# Substitutions in a minibinder against thioredoxin

The target is thioredoxin.

Target sequence: MSEPQIIRCPSCGATNRISEAAREKILGGLAPVCGRCKTPLAADPGPLTVTDATFSAEVERSPLPVLVDMWAPWCGPCRMIAPSLDELATEMAGRVRFAKLNVDENPATASRFNVRSIPALLVFAGGREVDRIVGVQPKSEIAKRLRRFAS

Starting binder sequence: NKKEEIYKKFMELNQEDQDKFAEKMRKFLEKLKKEGKGVSKEQKELQEKHAEEVLKMEKKALKEAETEEDIQKALKKIRKKMEKFLKEFEKLMQ

In silico complex, binder last:
């Protein structure tokens, strides 16, 4: 008797049990969806691009804590931290959601949260900003700050 | 230790320069929005090229700088690159 595969949804954190039949569909290129939020369980865990229009739904109403990378295309230091965020998004999938927002294209959100320095990593939990990391920091320091909010 | 102090000083001073540049970009983009204009494909490509070049300059400085003079020389080059980028970016809107 084979054990079901357990997958935590990268969008809402819900535990999903994947049967042997569903695993065969995944291997054949068919992805099951989360029973709670309907996100495809093979979805890339992040970072998700968010905009002024999607910020409330994707960040403030997220059932998971969200780290939001405030960046701009011309910003060299923003590129410096991007690989760390890609790695953490994978490592913390199902516990923390990762997003990125281009402050040049989304000035309303940048202004709303008074983002004056970039890169800036804003941490949201329960719909509120609970922490902020400004400037380049090592991956380990970012992870340390996030652990306080990730179960 | 000396290398960690050099790293921290470079990152602090570079962040100050980035903040001044970000303010210039914000004001320019606000002006474009009031005129009903957006960022062109050519401007987006320039932004990407610029960011890659600045990142290389920053990594080189962090690897090689051993003195405050080294830091100031590296920052001066980065500032010149950023000023050149802004002029080119503005020219593409005309």
């Amino acid at each position: 008797m084979s054990e079901p595969q357990i997958i935590r949804c990268p969008s809402c954190g819900a535990t999903n049990r994947i049967s042997e039949a569903a695993r065969e569909k995944i291997l054949g290129g068919l992805a099951p969806v989360c029973g709670r939020c309907k996100t495809p369980l093979a979805a890339d865990p992040g970072p998700l691009t968010v905009t002024d229009a999607t910020f409330s739904a994707e960040v403030e109403r997220s059932p998971l804590p969200v780290l939001v990378d405030m960046w701009a295309p011309w910003c060299g230091p923003c590129r410096m931290i991007a690989p760390s965020l890609d790695e953490l998004a994978t490592e913390m999938a199902g516990r923390v959601r990762f997003a990125k927002l281009n402050v040049d294209e989304n000035p309303a959100t940048a202004s709303r949260f008074n983002v004056r320095s970039i890169p800036a990593l804003l941490v949201f939990a329960g719909g509120r900003e609970v922490d902020r990391i400004v400037g380049v920091q090592p991956k380990s320091e970012i992870a340390k700050r996030l652990r306080r909010f990730a179960s | 230790n000396k290398k960690e102090e050099i790293y921290k000083k470079f990152m602090e001073l570079n962040q100050e320069d980035q903040d001044k540049f970000a303010e210039k970009m914000r004001k320019f983009l606000e002006k474009l929005k009031k005129e009903g204009k957006g960022v062109s494909k050519e401007q987006k490509e320039l932004q990407e090229k610029h960011a890659e070049e600045v990142l290389k300059m920053e990594k080189k400085a962090l690897k090689e700088a051993e003195t405050e003079e080294d830091i100031q020389k590296a920052l001066k080059k980065i500032r010149k690159k950023m000023e050149k980028f802004l002029k080119e970016f503005e020219k593409l809107m005309q």

All structures and effects on binding described here come from computation, and none has been measured.

## Edges of the site

The first variant carries Lys63Glu in binder helix 2, where the lysine makes no lasting contact with the target. Predicted affinity is essentially unchanged. The glutamate is equally detached, which probably explains why the charge reversal matters so little. The starting design remains the baseline.

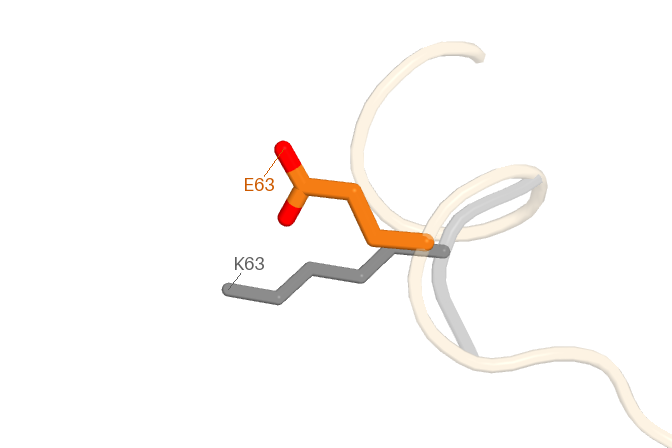
Lys63Glu, with the old side chain in gray and the new one in orange; target residues, blue in other close-ups, are too distant to be drawn. Each close-up shows one of several predicted models, with close polar atoms joined by dashes; only those that persist from model to model count as bonds in the text.

Leu29Met replaces a helix 1 leucine that rests against target Asp104. Predicted binding is stronger. Methionine meets the same aspartate, so the gain involves no new partner, although its longer, unbranched side chain may fit this loop more easily. Leu29Met enters the baseline.

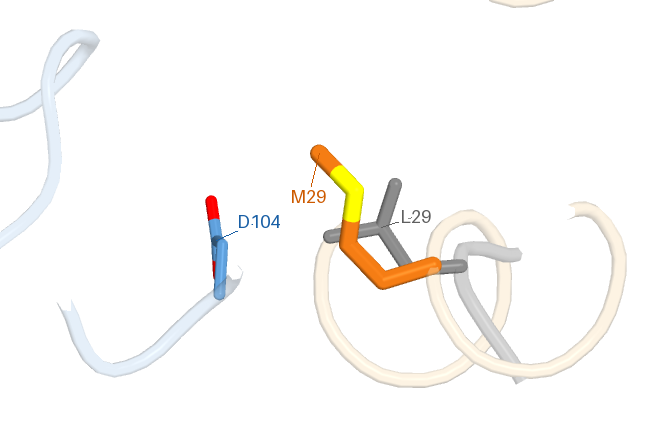
Leu29Met beside target Asp104.

## Around target Pro77, Arg79 and Met80

Leu55Tyr changes a helix 2 residue that lies against Arg79 and Met80 on a target helix. Predicted affinity falls. Tyrosine keeps both partners, and binder Glu52 even gains a salt bridge to target Arg79, so the contacts alone do not account for the loss. The rigid aromatic ring may be too bulky to sit well here. Leu55 is retained.

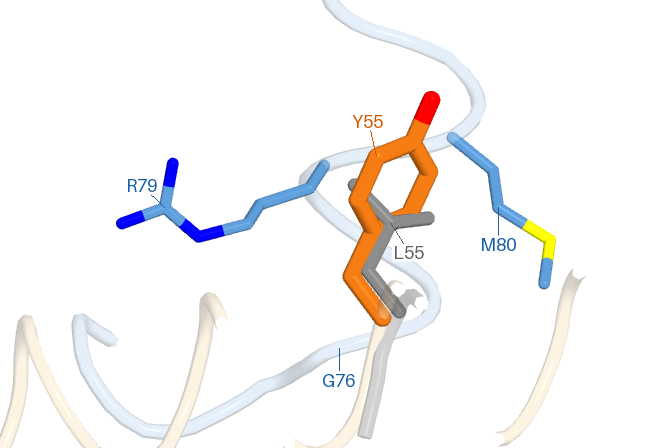
Leu55Tyr with target Gly76, Arg79 and Met80.

In helix 1, Gln18Arg lengthens a side chain that touches target Pro77 and gives it a positive charge. The variant is predicted to bind about as well as the baseline. Arginine keeps the proline contact, reaches target Trp74 and hydrogen bonds to the backbone of target Ile118. Meanwhile, binder Ala51 loses target Arg79, and binder Glu58 and Leu62 both lose target Met80. Gains on one helix plausibly cancel losses on the other, and the substitution is not kept.

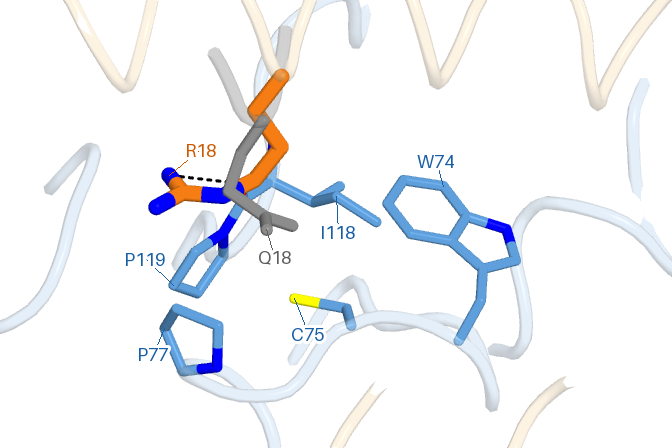
Gln18Arg among target Trp74, Cys75, Pro77, Ile118 and Pro119.

## Along binder helix 1

Lys33Ala shortens a lysine that has no consistent partner on the target. Predicted binding is much weaker. Alanine has no partner either, and the changes elsewhere are all additions: binder Gln15 hydrogen bonds to target Ser117, binder Lys44 pairs with target Glu105, and binder Met82 meets target Trp74. These contacts do not explain the result. One possibility is that a positive charge at position 33 helps from a distance, given the acidic target residues Asp104 and Glu105. The baseline keeps its lysine.

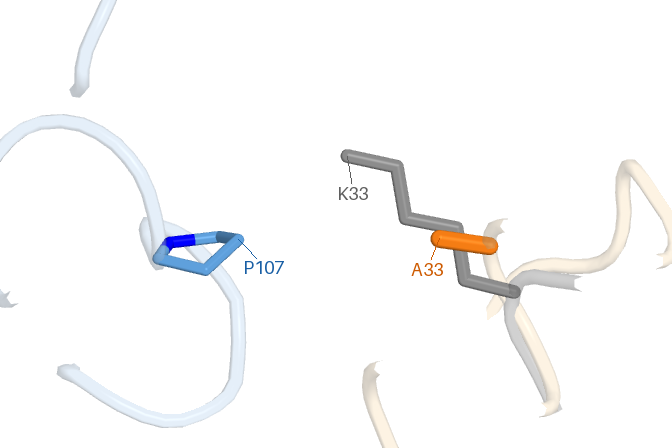
Lys33Ala near target Pro107.

Gln18Asn takes one methylene from the binder glutamine that contacts target Pro77. Predicted affinity holds steady. Asparagine still touches the proline and adds a hydrogen bond to the backbone of target Ile118, while binder Gln15 gains one to target Ser117. Such bonds may bring little net benefit because their polar groups must first give up water. Gln18 stays.

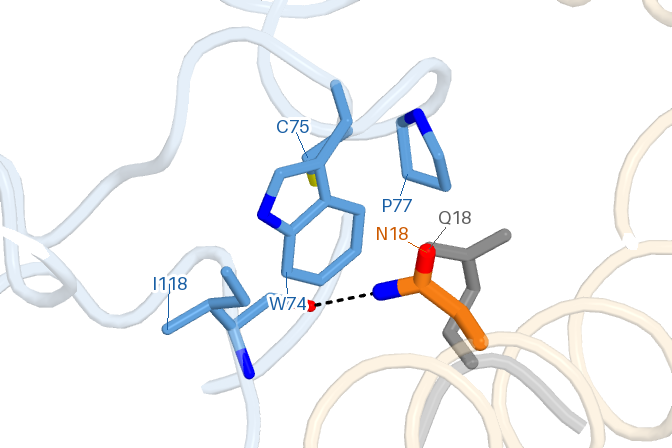
Gln18Asn with target Trp74, Cys75, Pro77 and Ile118.

Lys33Arg exchanges the unengaged binder lysine for another basic residue. Predicted affinity rises. Arginine donates a hydrogen bond to the backbone of target Asp104 and lies against target Pro107. Its broad guanidinium group and longer reach probably allow direct contacts that lysine does not sustain, while preserving the charge that alanine lacks. The baseline now carries Leu29Met + Lys33Arg.

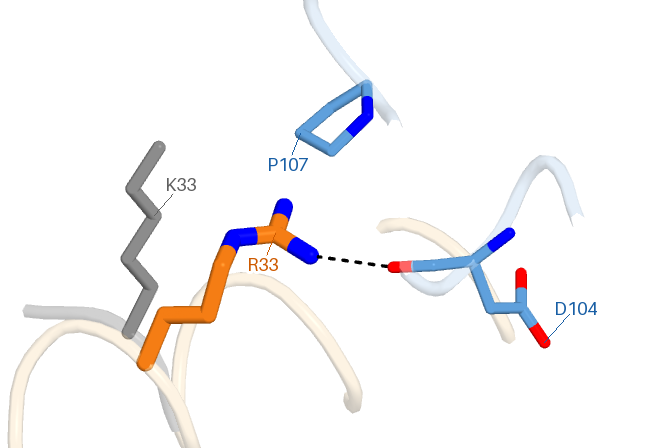
Lys33Arg with target Asp104 and Pro107.

## Binder helix 2 and the target's Pro73–Met80 segment

Glu58Met replaces a binder glutamate that sits against target Pro77 and Met80. This variant has stronger predicted binding. Methionine covers the same two residues, and a nonpolar side chain likely suits them better than a carboxylate, which is costly to shield from water. Elsewhere, binder Gln15 hydrogen bonds to target Ser117 and binder Glu52 forms a salt bridge with target Arg79, either of which may contribute. Binder Arg26 also comes close to the like-charged target Arg116, and binder Phe85 loses contact with target Trp74. The baseline becomes Leu29Met + Lys33Arg + Glu58Met.

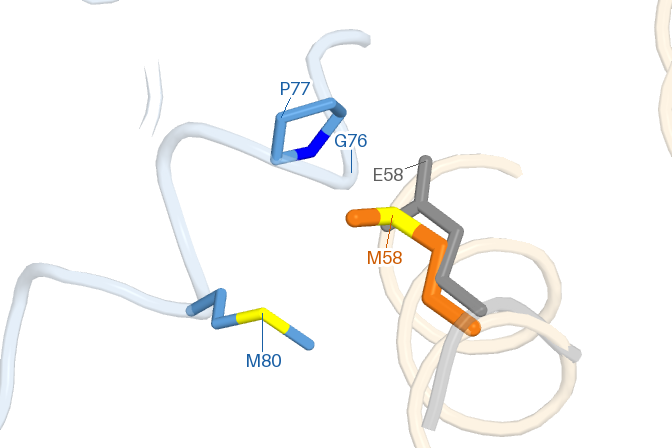
Glu58Met with target Gly76, Pro77 and Met80.

Glu48Gln neutralizes a binder residue that only grazes target Pro73 and Arg79. There is no appreciable shift in predicted affinity. Glutamine remains just as peripheral, suggesting that the charge here counts for little, and it is not carried forward.

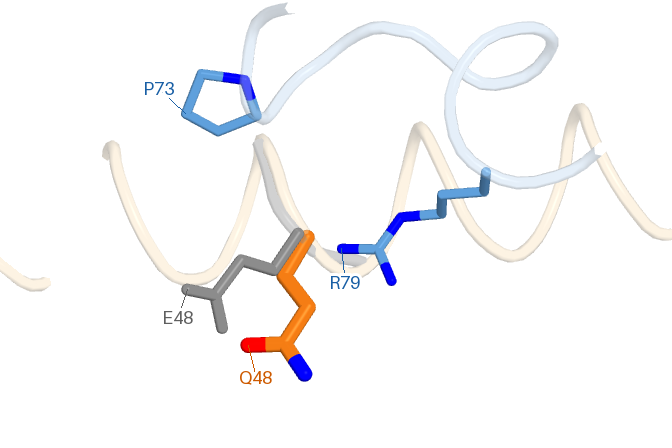
Glu48Gln near target Pro73 and Arg79.

Leu55Gln puts a polar amide in place of the binder leucine adjoining target Arg79 and Met80. Predicted binding stays level with the baseline. Glutamine retains both contacts and hydrogen bonds to the side chain and backbone of that arginine. Binder Glu52 now also leans on target Arg79, and binder Lys59 meets target Met80 as binder Leu62 leaves it. The polar interactions may simply compensate for the lost hydrophobic surface. The leucine stays.

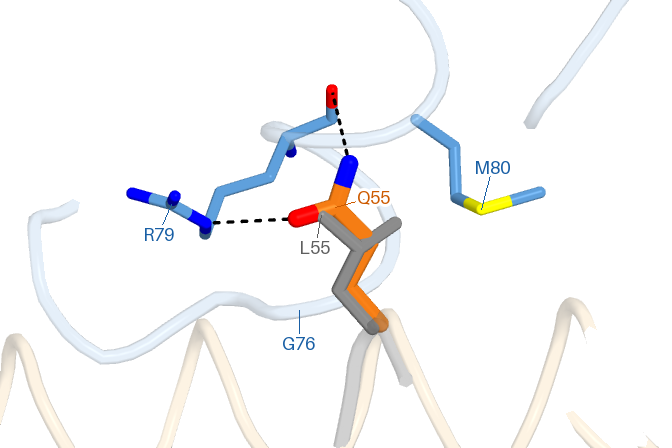
Leu55Gln with target Gly76, Arg79 and Met80.

## Binder helix 1 near target Pro77 and Arg116

Gln18Asp introduces a short acidic side chain where the binder glutamine meets target Pro77. The result is weaker predicted binding. Aspartate still touches the proline, but binder Gln15 loses its hydrogen bond to target Ser117 and binder Phe21 loses target Trp74. New contacts from binder Met11 to target Met80 and from binder Phe85 to target Trp74 apparently do not compensate. Since the similarly sized asparagine is tolerated on an earlier baseline, the likely problem is a negative charge beside the nonpolar proline. The variant is set aside.

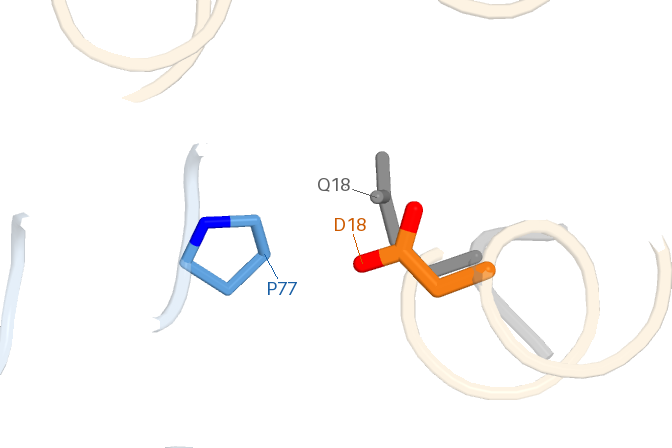
Gln18Asp beside target Pro77.

Glu23Gln removes the charge from a binder residue in marginal contact with target Arg116. Predicted affinity is about the same. Glutamine has no persistent partner, and the close approach of binder Arg26 to target Arg116 disappears. A weak attraction and a weak repulsion may be lost together, or both may be unimportant. The baseline is unchanged.

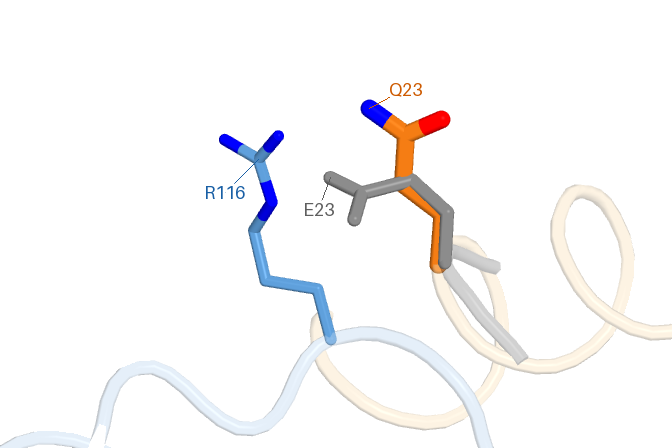
Glu23Gln near target Arg116.

## Binder helix 2 near target Trp74 and Arg79

Gln47Leu alters a binder residue lying against target Pro73 and Trp74. Predicted binding is neither clearly stronger nor clearly weaker. Leucine contacts the same pair, which suggests that the glutamine's methylenes already supply the useful packing. Gln47 is retained.

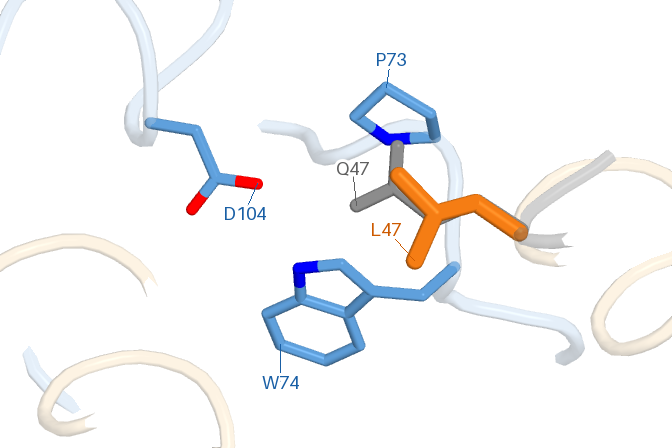
Gln47Leu with target Pro73, Trp74 and Asp104.

Leu55Ala removes most of the binder side chain that touches target Arg79 and Met80. Predicted affinity barely moves. Alanine contacts target Gly76 and Arg79 but no longer reaches Met80. Nearby, binder Glu52 gains packing against target Arg79 as binder Ala51 loses it, and binder Lys59 takes over from Leu62 at target Met80. The neighbors seem able to make up for a smaller residue, consistent with bulk being the difficulty for tyrosine. The baseline keeps Leu55.

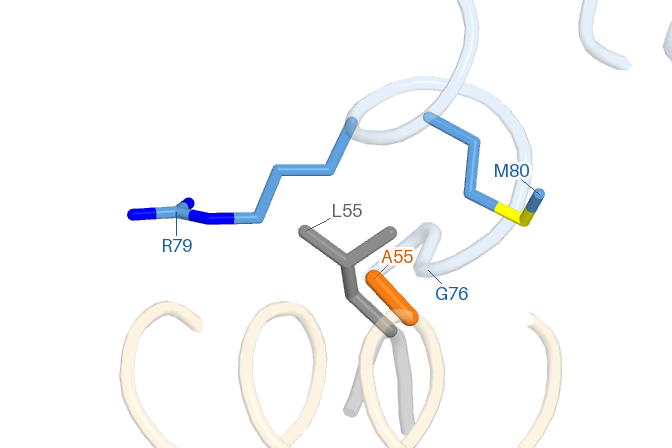
Leu55Ala with target Gly76, Arg79 and Met80.

## Charged residues at the rim

Arg26Gln replaces a helix 1 arginine that hydrogen bonds to the backbone of target Arg116 while lying near that residue's positive charge. The variant roughly matches the baseline in predicted binding. Glutamine makes no stable contact, so relief from repulsion may offset the missing hydrogen bond. The substitution is not adopted.

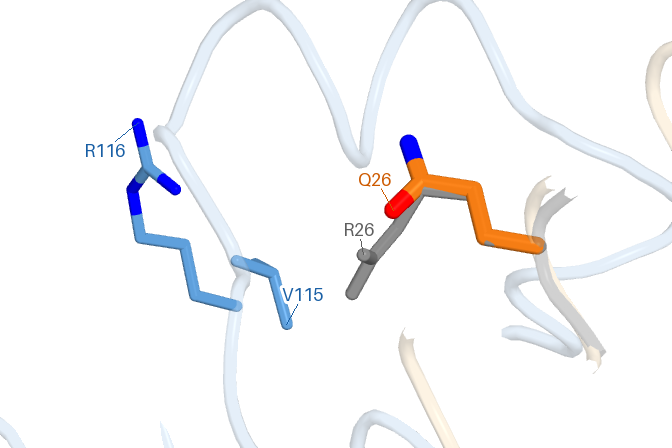
Arg26Gln with target Val115 and Arg116.

Glu48Met places a nonpolar side chain where the helix 2 glutamate brushes target Pro73 and Arg79. Predicted affinity is again little changed. Like glutamine, methionine only skims these residues, so the position probably lies too far out for its chemistry to matter much. Glu48 stays.

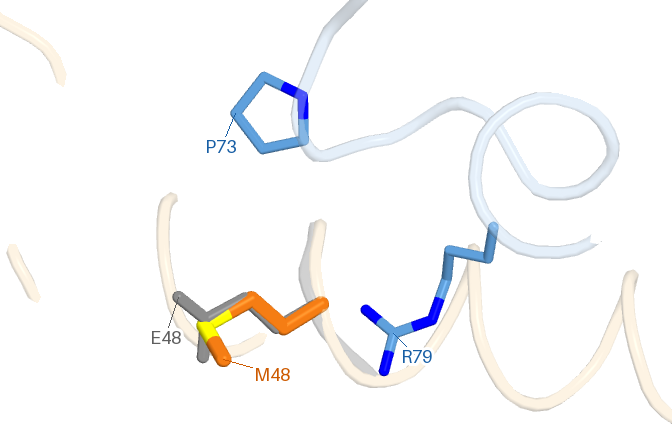
Glu48Met near target Pro73 and Arg79.

## The interface as a whole

The best design in the series is Leu29Met + Lys33Arg + Glu58Met. Its predicted binding is far stronger than that of the starting design, and its interface is modelled with confidence.

Final binder sequence: NKKEEIYKKFMELNQEDQDKFAEKMRKFMEKLRKEGKGVSKEQKELQEKHAEEVLKMMKKALKEAETEEDIQKALKKIRKKMEKFLKEFEKLMQ

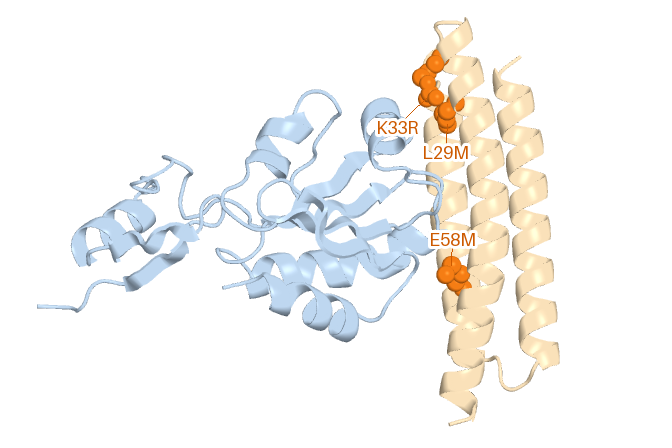
The whole final complex, with thioredoxin in pale blue, the binder in pale orange and the side chains from Leu29Met + Lys33Arg + Glu58Met as orange spheres.

The predictions favor a binder that surrounds target Trp74 with largely nonpolar surface, supplied here by Phe21, Ala22 and Met25 of helix 1 and Gln47 and Ala51 of helix 2. Alongside, binder Gln15 and Asp19 hydrogen bond to target Ser117, Gln15 also bonds to the backbone of target Ile118, and binder Met11 rests on target Val136. Of these binder positions only 47 is varied, so the case for the others comes from the modelled structure alone.

The clearest predicted preferences are for methionine over glutamate at binder position 58, against target Pro77 and Met80; methionine over leucine at position 29, beside target Asp104; and arginine at position 33, reaching target Pro107 and the Asp104 backbone. Binder position 18 accepts glutamine, asparagine or arginine, and position 55 accepts leucine, glutamine or alanine. The substitutions tried at positions 23, 26, 47, 48 and 63 make little difference.

The predictions argue against aspartate at binder position 18, a bulky tyrosine at 55 and, most strongly, cutting the long basic side chain at 33 down to alanine. They also give no reason to pursue hydrogen bonds for their own sake, since those added at positions 18 and 55 leave predicted affinity about where it was.